Researcher: The target is an AraC-type arabinose-binding/dimerisation domain-containing protein from Dikarya.

Target sequence: MSSKDAEKQVRSWGFSHVFTWTDSPNYHYNPHRHDGMTTHLILSGELTVSYPEDDPDRKETLGPGARFDVPAGKVHEVWVGKEGCTYVIGE

Starting nanobody sequence: QVQLVESGGGLVQAGGSLRLSCAASGFTFGPYIMAWFRRAPGKEREFVAYIEWVNEKTEYTDSVKGRFTISRDHAKNTVSLQMNSLRPEDTAVYYCAKIFQNNNYTKEYWGQGTRVTVSA

Here is the predicted structure of the unmutated complex.
Amino acid sequence: MSSKDAEKQVRSWGFSHVFTWTDSPNYHYNPHRHDGMTTHLILSGELTVSYPEDDPDRKETLGPGARFDVPAGKVHEVWVGKEGCTYVIGE
Amino acid sequence: QVQLVESGGGLVQAGGSLRLSCAASGFTFGPYIMAWFRRAPGKEREFVAYIEWVNEKTEYTDSVKGRFTISRDHAKNTVSLQMNSLRPEDTAVYYCAKIFQNNNYTKEYWGQGTRVTVSA
Repeated sequence: MSSKDAEKQVRSWGFSHVFTWTDSPNYHYNPHRHDGMTTHLILSGELTVSYPEDDPDRKETLGPGARFDVPAGKVHEVWVGKEGCTYVIGE
Repeated sequence: QVQLVESGGGLVQAGGSLRLSCAASGFTFGPYIMAWFRRAPGKEREFVAYIEWVNEKTEYTDSVKGRFTISRDHAKNTVSLQMNSLRPEDTAVYYCAKIFQNNNYTKEYWGQGTRVTVSA
């Protein structure tokens, strides 16, 4: 699936600000939150996500084709896989 | 949509201080930095400081290290630049920027700028 097709798909889910992003290998996002709901559609590589407010020890690794959404205000932490990760972001 | 509004500029004597503020609205997710750039009369825009939004890592151009401090307020979606020990060469229009950048992608949002004049 091309990045253009994936962005079209994410827009079809109702997100108005949509773009493709690539993170470098092993990048780490500290726990954080956003004002609005966000979606992530993974195109290549992996992301690992945890929700420290729920269970800081539970982590989920997501690969190509996976979608994960973060509710508005929900604290989350993200680790980028060893090969990096390309994904479409929708907000 | 992303909008950036700077404030806090003005006229100040050398040795004085100013605090610039940048209010950001719209999209807040992610892998972006918030940065300050400045443009002195007749010169190209130059980097001053940045902060990674999520991880809060900061960097400064050499000429402002120890004098300028960038900080953020996550709840208010604002970034600030505390400028101490100002010098006439700090005179410029200061621009706030929100930048998503890696090897393959750059998206930049810019404010209108706020003027800082440092008199001798």

Modeller: None of these binders has been made or tested; structures and binding effects alike are predictions.

Researcher: Numbering each chain sequentially, would ordering Phe29Trp in CDR1 give me a better binder?

Modeller: Yes, a better one is predicted. The starting nanobody has no reliable binding pose, whereas Trp29 settles against the target's Phe19, Trp21, His34, Thr38, Tyr87 and Ile89. It also hydrogen-bonds to target His40 and, through its backbone, Glu91. The larger ring and its NH plausibly help anchor the loop in this partly aromatic site. This becomes the working design.

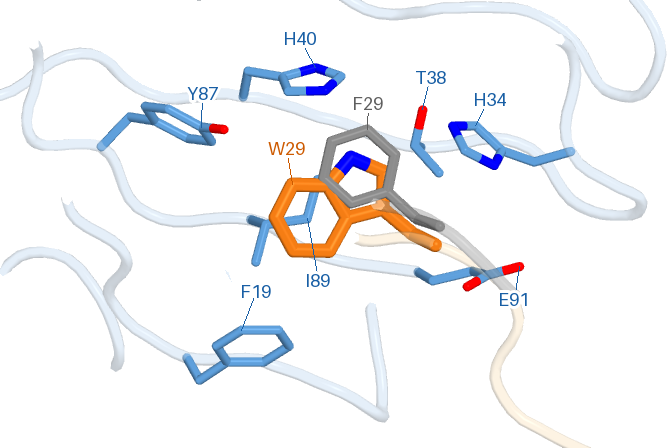
Phe29Trp, with the old side chain gray, the new one orange, and target residues including Phe19, His40 and Glu91 blue. Throughout, dashed lines are the polar contacts of just the one model drawn; the text follows the consensus of the predictions, so the two can differ.

Researcher: Does binding rise after Trp29Tyr + Tyr105Arg?

Modeller: No, predicted binding falls, and the pose becomes uncertain. Tyrosine offers less ring surface than Trp29, while arginine puts a charge where CDR3's Tyr105 lies against target Phe19 and Trp21. Either could be responsible.

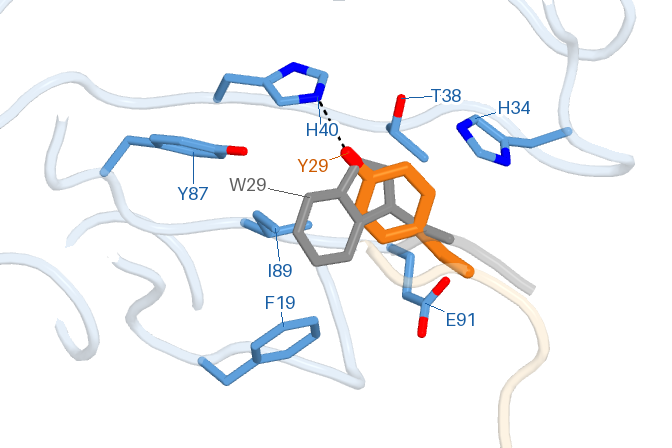
Trp29Tyr among target residues including Phe19, His34 and His40.

Researcher: Is Phe27Tyr + Val54Pro likely to gain or lose affinity?

Modeller: Likely to lose a great deal, with no dependable pose. In the working design, CDR1's Phe27 rests on target His17, Phe19 and Glu91, and CDR2's Val54 on target Tyr29 and His32. The added hydroxyl may fit poorly, or proline may distort CDR2.

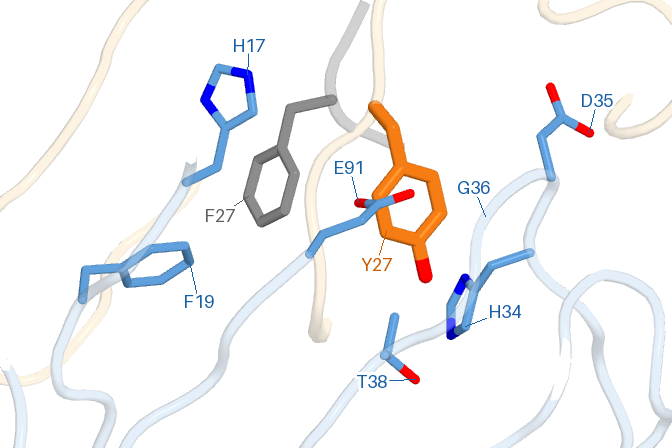
Phe27Tyr laid onto the earlier pose, near target His17, Phe19 and Glu91.

Researcher: Is the Glu52Phe + Asn55Leu candidate a stronger binder?

Modeller: No, it is predicted to be far weaker, and its placement is unresolved. Both original CDR2 residues hydrogen-bond to target Tyr27, and Asn55 also bonds to target Asn30 and the backbone of His28 and Asn30. Hydrophobic side chains cannot supply those bonds, which probably explains the loss.

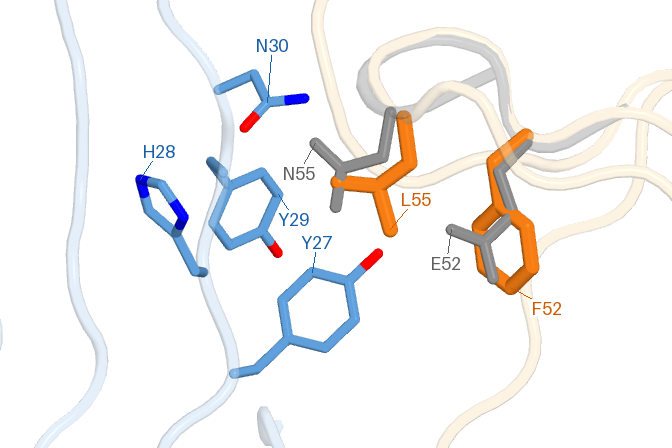
Glu52Phe + Asn55Leu laid onto the earlier pose, beside target Tyr27 through Asn30.

Researcher: Would Glu52Met alone tighten or loosen the grip?

Modeller: Loosen it sharply, in the prediction, leaving no clear pose even with Asn55 intact. Methionine has roughly glutamate's reach but lacks the carboxylate that bonds to target Tyr27, suggesting that the polar tip is what matters.

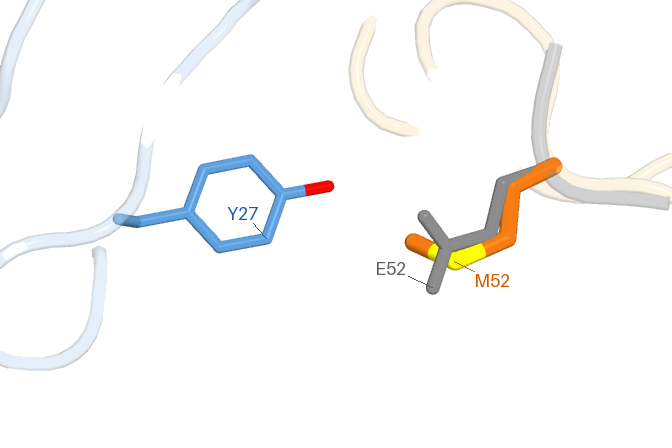
Glu52Met beside target Tyr27.

Researcher: Would ordering Trp29Phe + Val54Ile + Asn103Pro give me a better binder than I have now?

Modeller: Yes, it is predicted to be better, and becomes the working design. Phe29 keeps much of tryptophan's packing and the backbone bond to target Glu91, but gives up target Trp21, Tyr87 and His40. Ile54 brings a larger hydrophobic group to target Tyr29 and His32. Position 103 has no lasting contact before or after, though proline may stiffen CDR3.

Elsewhere, binder Asn104 gains a hydrogen bond to target Thr22, and binder Thr28 loses its bond to Glu91. No single edit can take the credit, but tryptophan at 29 appears dispensable in this combination.

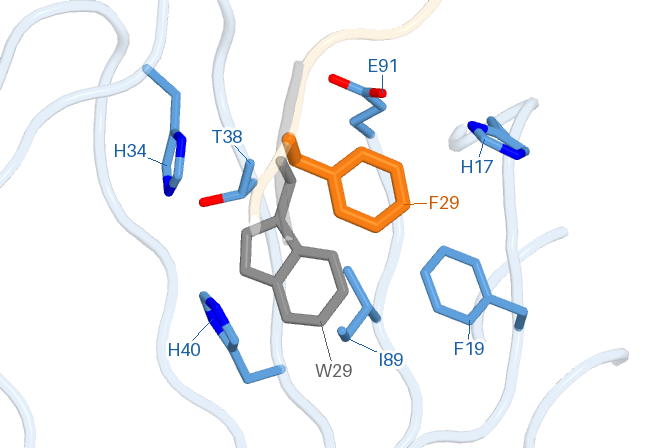
Trp29Phe among target residues including Phe19, His34, Ile89 and Glu91.

Researcher: Does binding rise after Ile54Trp + Asn104Arg + Tyr109Trp?

Modeller: No, computed binding falls steeply, and no pose is convincing. Tryptophan may be too bulky for Ile54's place against target Tyr29 and His32, and arginine may disrupt Asn104's bond to target Thr22. CDR3's Tyr109 only grazes target His17, but its edit cannot be excluded as a cause.

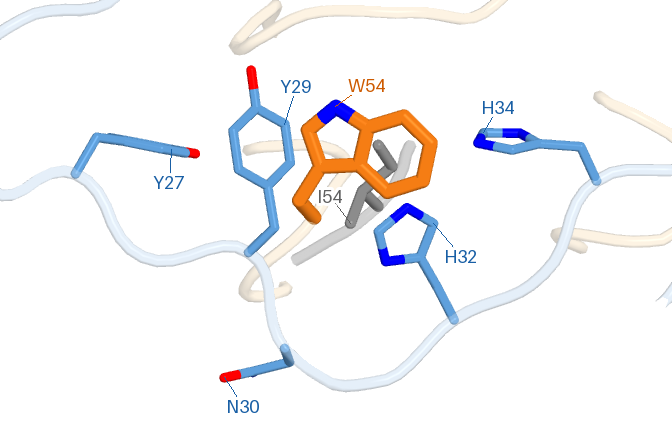
Ile54Trp near target Tyr29, His32 and His34.

Researcher: Is Phe29Trp + Pro31Trp + Asn102Met likely to gain or lose affinity?

Modeller: Likely to lose heavily, without a settled pose. CDR1's Pro31 and CDR3's Asn102 both lean on target Trp21, and Asn102 bonds to the backbone of target Thr22. Since Trp29 helps in an earlier candidate, I suspect the bulk at 31 or the missing amide at 102, though the new tryptophans could also crowd each other.

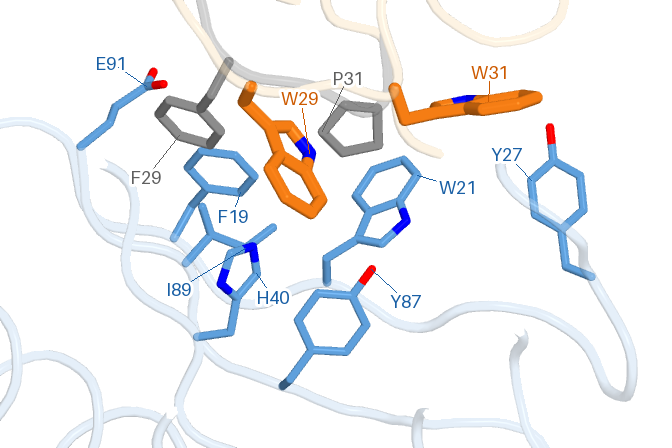
Phe29Trp + Pro31Trp near target Phe19, Trp21 and Ile89.

Researcher: Is Asn55Ser + Tyr105Arg a stronger binder?

Modeller: No, it is modelled as much weaker and cannot be placed reliably. Serine may be too short to reproduce Asn55's bonds to target Tyr27 and the nearby backbone. Arginine again removes the ring lying against target Phe19 and Trp21. Both candidates carrying Tyr105Arg fare worse, but neither isolates it.

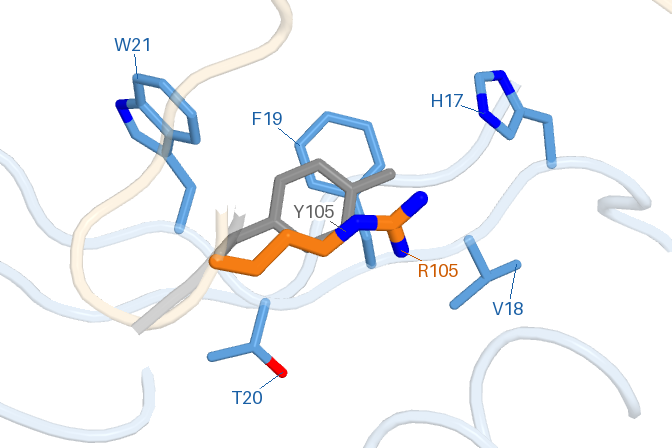
Tyr105Arg laid onto the earlier pose, near target His17, Phe19 and Trp21.

Researcher: Would Gln101Leu + Thr106Pro tighten or loosen the grip?

Modeller: Tighten it, according to the prediction, so both CDR3 edits join the working design. Residue 101 only brushes target Trp21 in either form, residue 106 has no persistent contact, and binder Phe27 loses its packing against target Glu91. The contacts don't explain the gain; an effect on loop shape is possible.

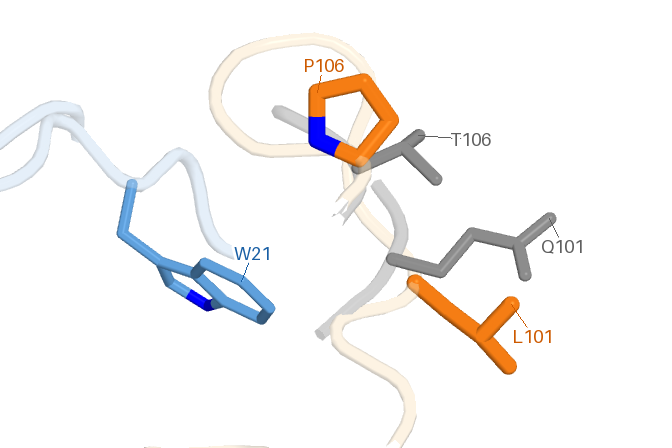
Gln101Leu + Thr106Pro with target Trp21.

Researcher: Would ordering Phe100Thr + Tyr105Pro give me a better binder?

Modeller: No, a far worse one is expected, with no trustworthy pose. CDR3's Phe100 sits against target Trp21, while Tyr105 covers target Phe19 and Trp21 and hydrogen-bonds to His17. Removing both rings probably leaves this aromatic strand surface poorly covered, and proline may also bend the loop.

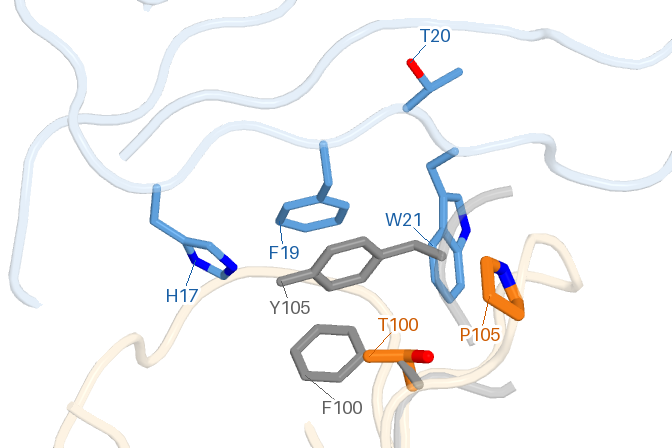
Phe100Thr + Tyr105Pro laid onto the earlier pose, near target His17, Phe19 and Trp21.

Researcher: Does binding rise after Asn55His?

Modeller: No, predicted binding drops sharply, and the pose is no longer well defined. Asn55 nestles against target Asn30 and bonds to Tyr27 and the backbone of His28 and Asn30. Histidine can hydrogen-bond too, so this single edit suggests that the site needs the amide's particular size and geometry.

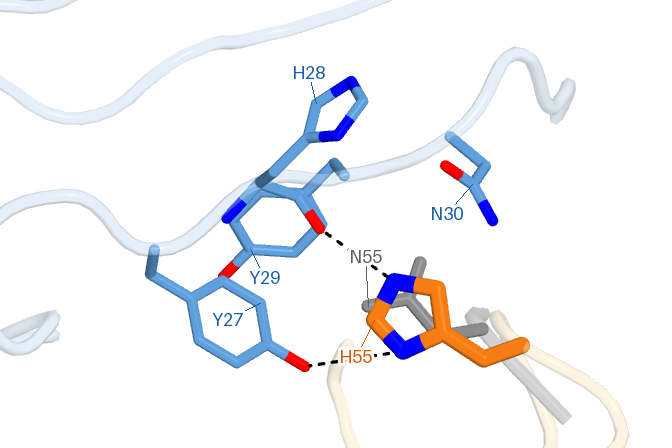
Asn55His beside target Tyr27, His28, Tyr29 and Asn30.

Researcher: Is Gly30Ala + Asn55His likely to gain or lose affinity?

Modeller: Likely to lose a lot, again with uncertain placement. CDR1's Gly30 has no stable target contact in the working design. Histidine at 55 could account for the whole loss, so all we learn about alanine is that it fails to compensate.

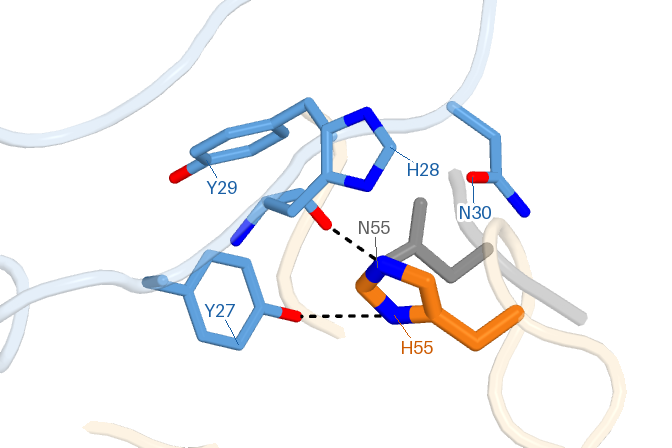
Asn55His in this candidate, with target Tyr27 through Asn30.

Researcher: Is Phe27Asn + Pro106Asn a stronger binder?

Modeller: Yes, it is predicted to be far stronger, and becomes the working design. Phe27 rests against target His17, whereas Asn27 only skims His17 and Glu91. Its neighbours adjust: binder Thr28 now meets His17, and binder Phe29 gains a backbone hydrogen bond to target His34 and packing against Asp35, while leaving Ile89.

A smaller residue at 27 may let CDR1 seat better. Position 106 still makes no steady contact, but its edit could contribute through CDR3's shape.

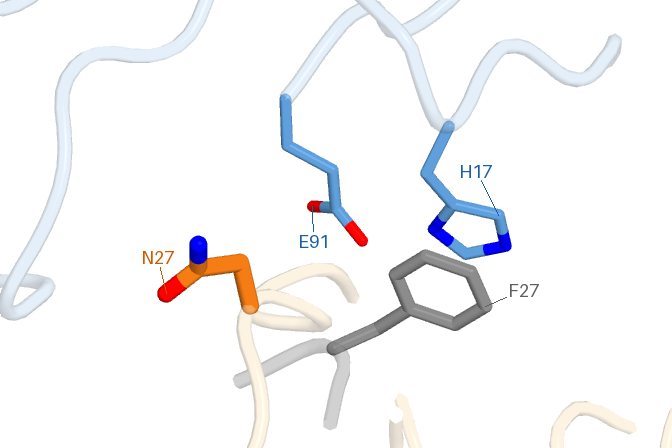
Phe27Asn near target His17 and Glu91.

Researcher: Would Phe29Arg + Phe100Val tighten or loosen the grip?

Modeller: Loosen it greatly, as modelled, with no clear pose. Phe29 lies against target His34, Asp35, Gly36, Thr38 and Glu91, and Phe100 now spans target His17, Phe19 and Trp21. Despite the acidic residues nearby, flexible arginine may replace a ring poorly, and valine is probably too short to cover the aromatic patch.

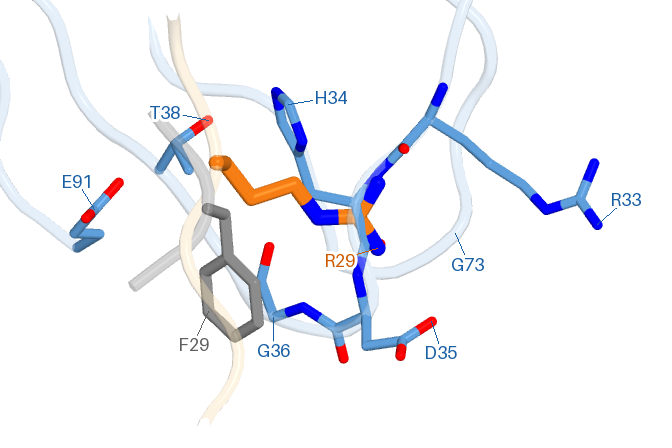
Phe29Arg laid onto the earlier pose, near target His34, Asp35 and Glu91.

Researcher: Would ordering Thr28His + Asn102Leu give me a better binder?

Modeller: No, the prediction is a much worse binder that lacks a reliable pose. Leucine is close to Asn102 in size, but its side chain cannot bond to the backbone of target Thr22, a limitation methionine shares. Histidine may also crowd target His17 where Thr28 fits, so the cause remains open.

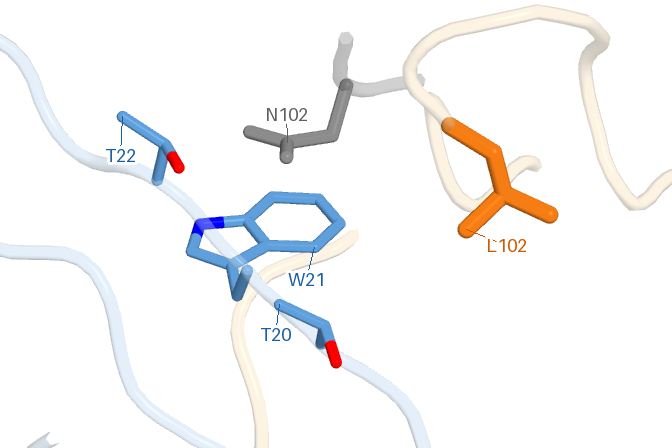
Asn102Leu laid onto the earlier pose, beside target Thr20, Trp21 and Thr22.

Researcher: Does binding rise after Asn104Glu?

Modeller: No, predicted binding stays about flat. Like asparagine, glutamate touches target Thr20 and hydrogen-bonds to Thr22. Its extra packing against Trp21 and Thr22 brings no evident benefit, so the working design keeps Asn104.

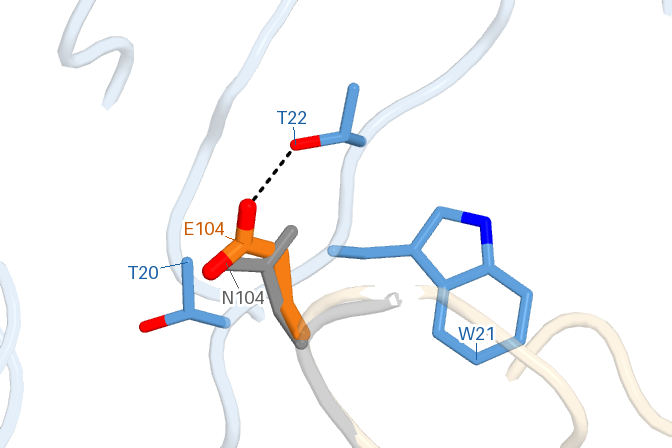
Asn104Glu beside target Thr20, Trp21 and Thr22.

Researcher: Which design is best overall?

Modeller: The one carrying Phe27Asn + Val54Ile + Gln101Leu + Asn103Pro + Thr106Asn relative to the start. It has a confidently modelled interface and far better predicted binding than the starting nanobody.

Its sequence: QVQLVESGGGLVQAGGSLRLSCAASGNTFGPYIMAWFRRAPGKEREFVAYIEWINEKTEYTDSVKGRFTISRDHAKNTVSLQMNSLRPEDTAVYYCAKIFLNPNYNKEYWGQGTRVTVSA

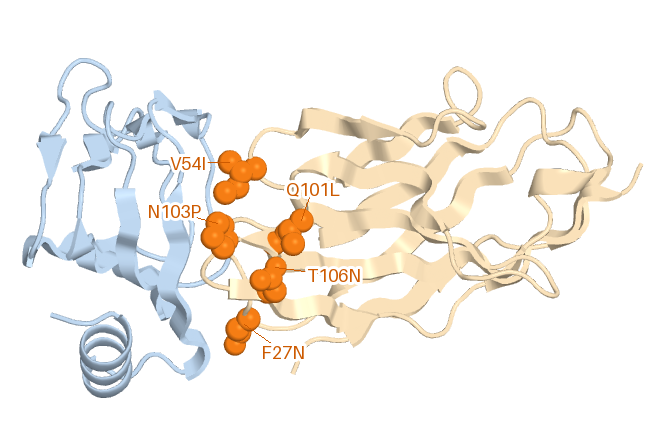
The whole final complex, with the target pale blue, the binder pale orange and side chains that differ from the start as orange spheres.

Researcher: What does this target want from a binder?

Modeller: The predictions favor aromatic packing combined with precisely placed hydrogen bonds. In CDR1, that means a ring at 29, with phenylalanine against target His34 through Gly36, Thr38 and Glu91 in the best design. Compact neighbours accompany it: Asn27, Thr28, Gly30, whose backbone bonds to Glu91, and Pro31, which meets target Phe19, Trp21, Tyr29 and Ile89.

In CDR2, they favor Glu52 bonding to target Tyr27, and Asn55 bonding to Tyr27 and the adjoining backbone; single edits support both. Between them, a medium-sized hydrophobic residue such as Ile54 suits target Tyr29, His32 and His34.

In CDR3, they favor aromatic Phe100 and Tyr105 over target His17, Phe19 and Trp21, with polar partners for target Thr22: asparagine at 102, and asparagine or glutamate at 104.

They disfavor hydrophobic replacements at 52 and histidine at 55. With less certainty, because the edits come in combinations, they also disfavor removing the rings at 29, 100 or 105, placing tryptophan at 31 or 54, and making 102 hydrophobic.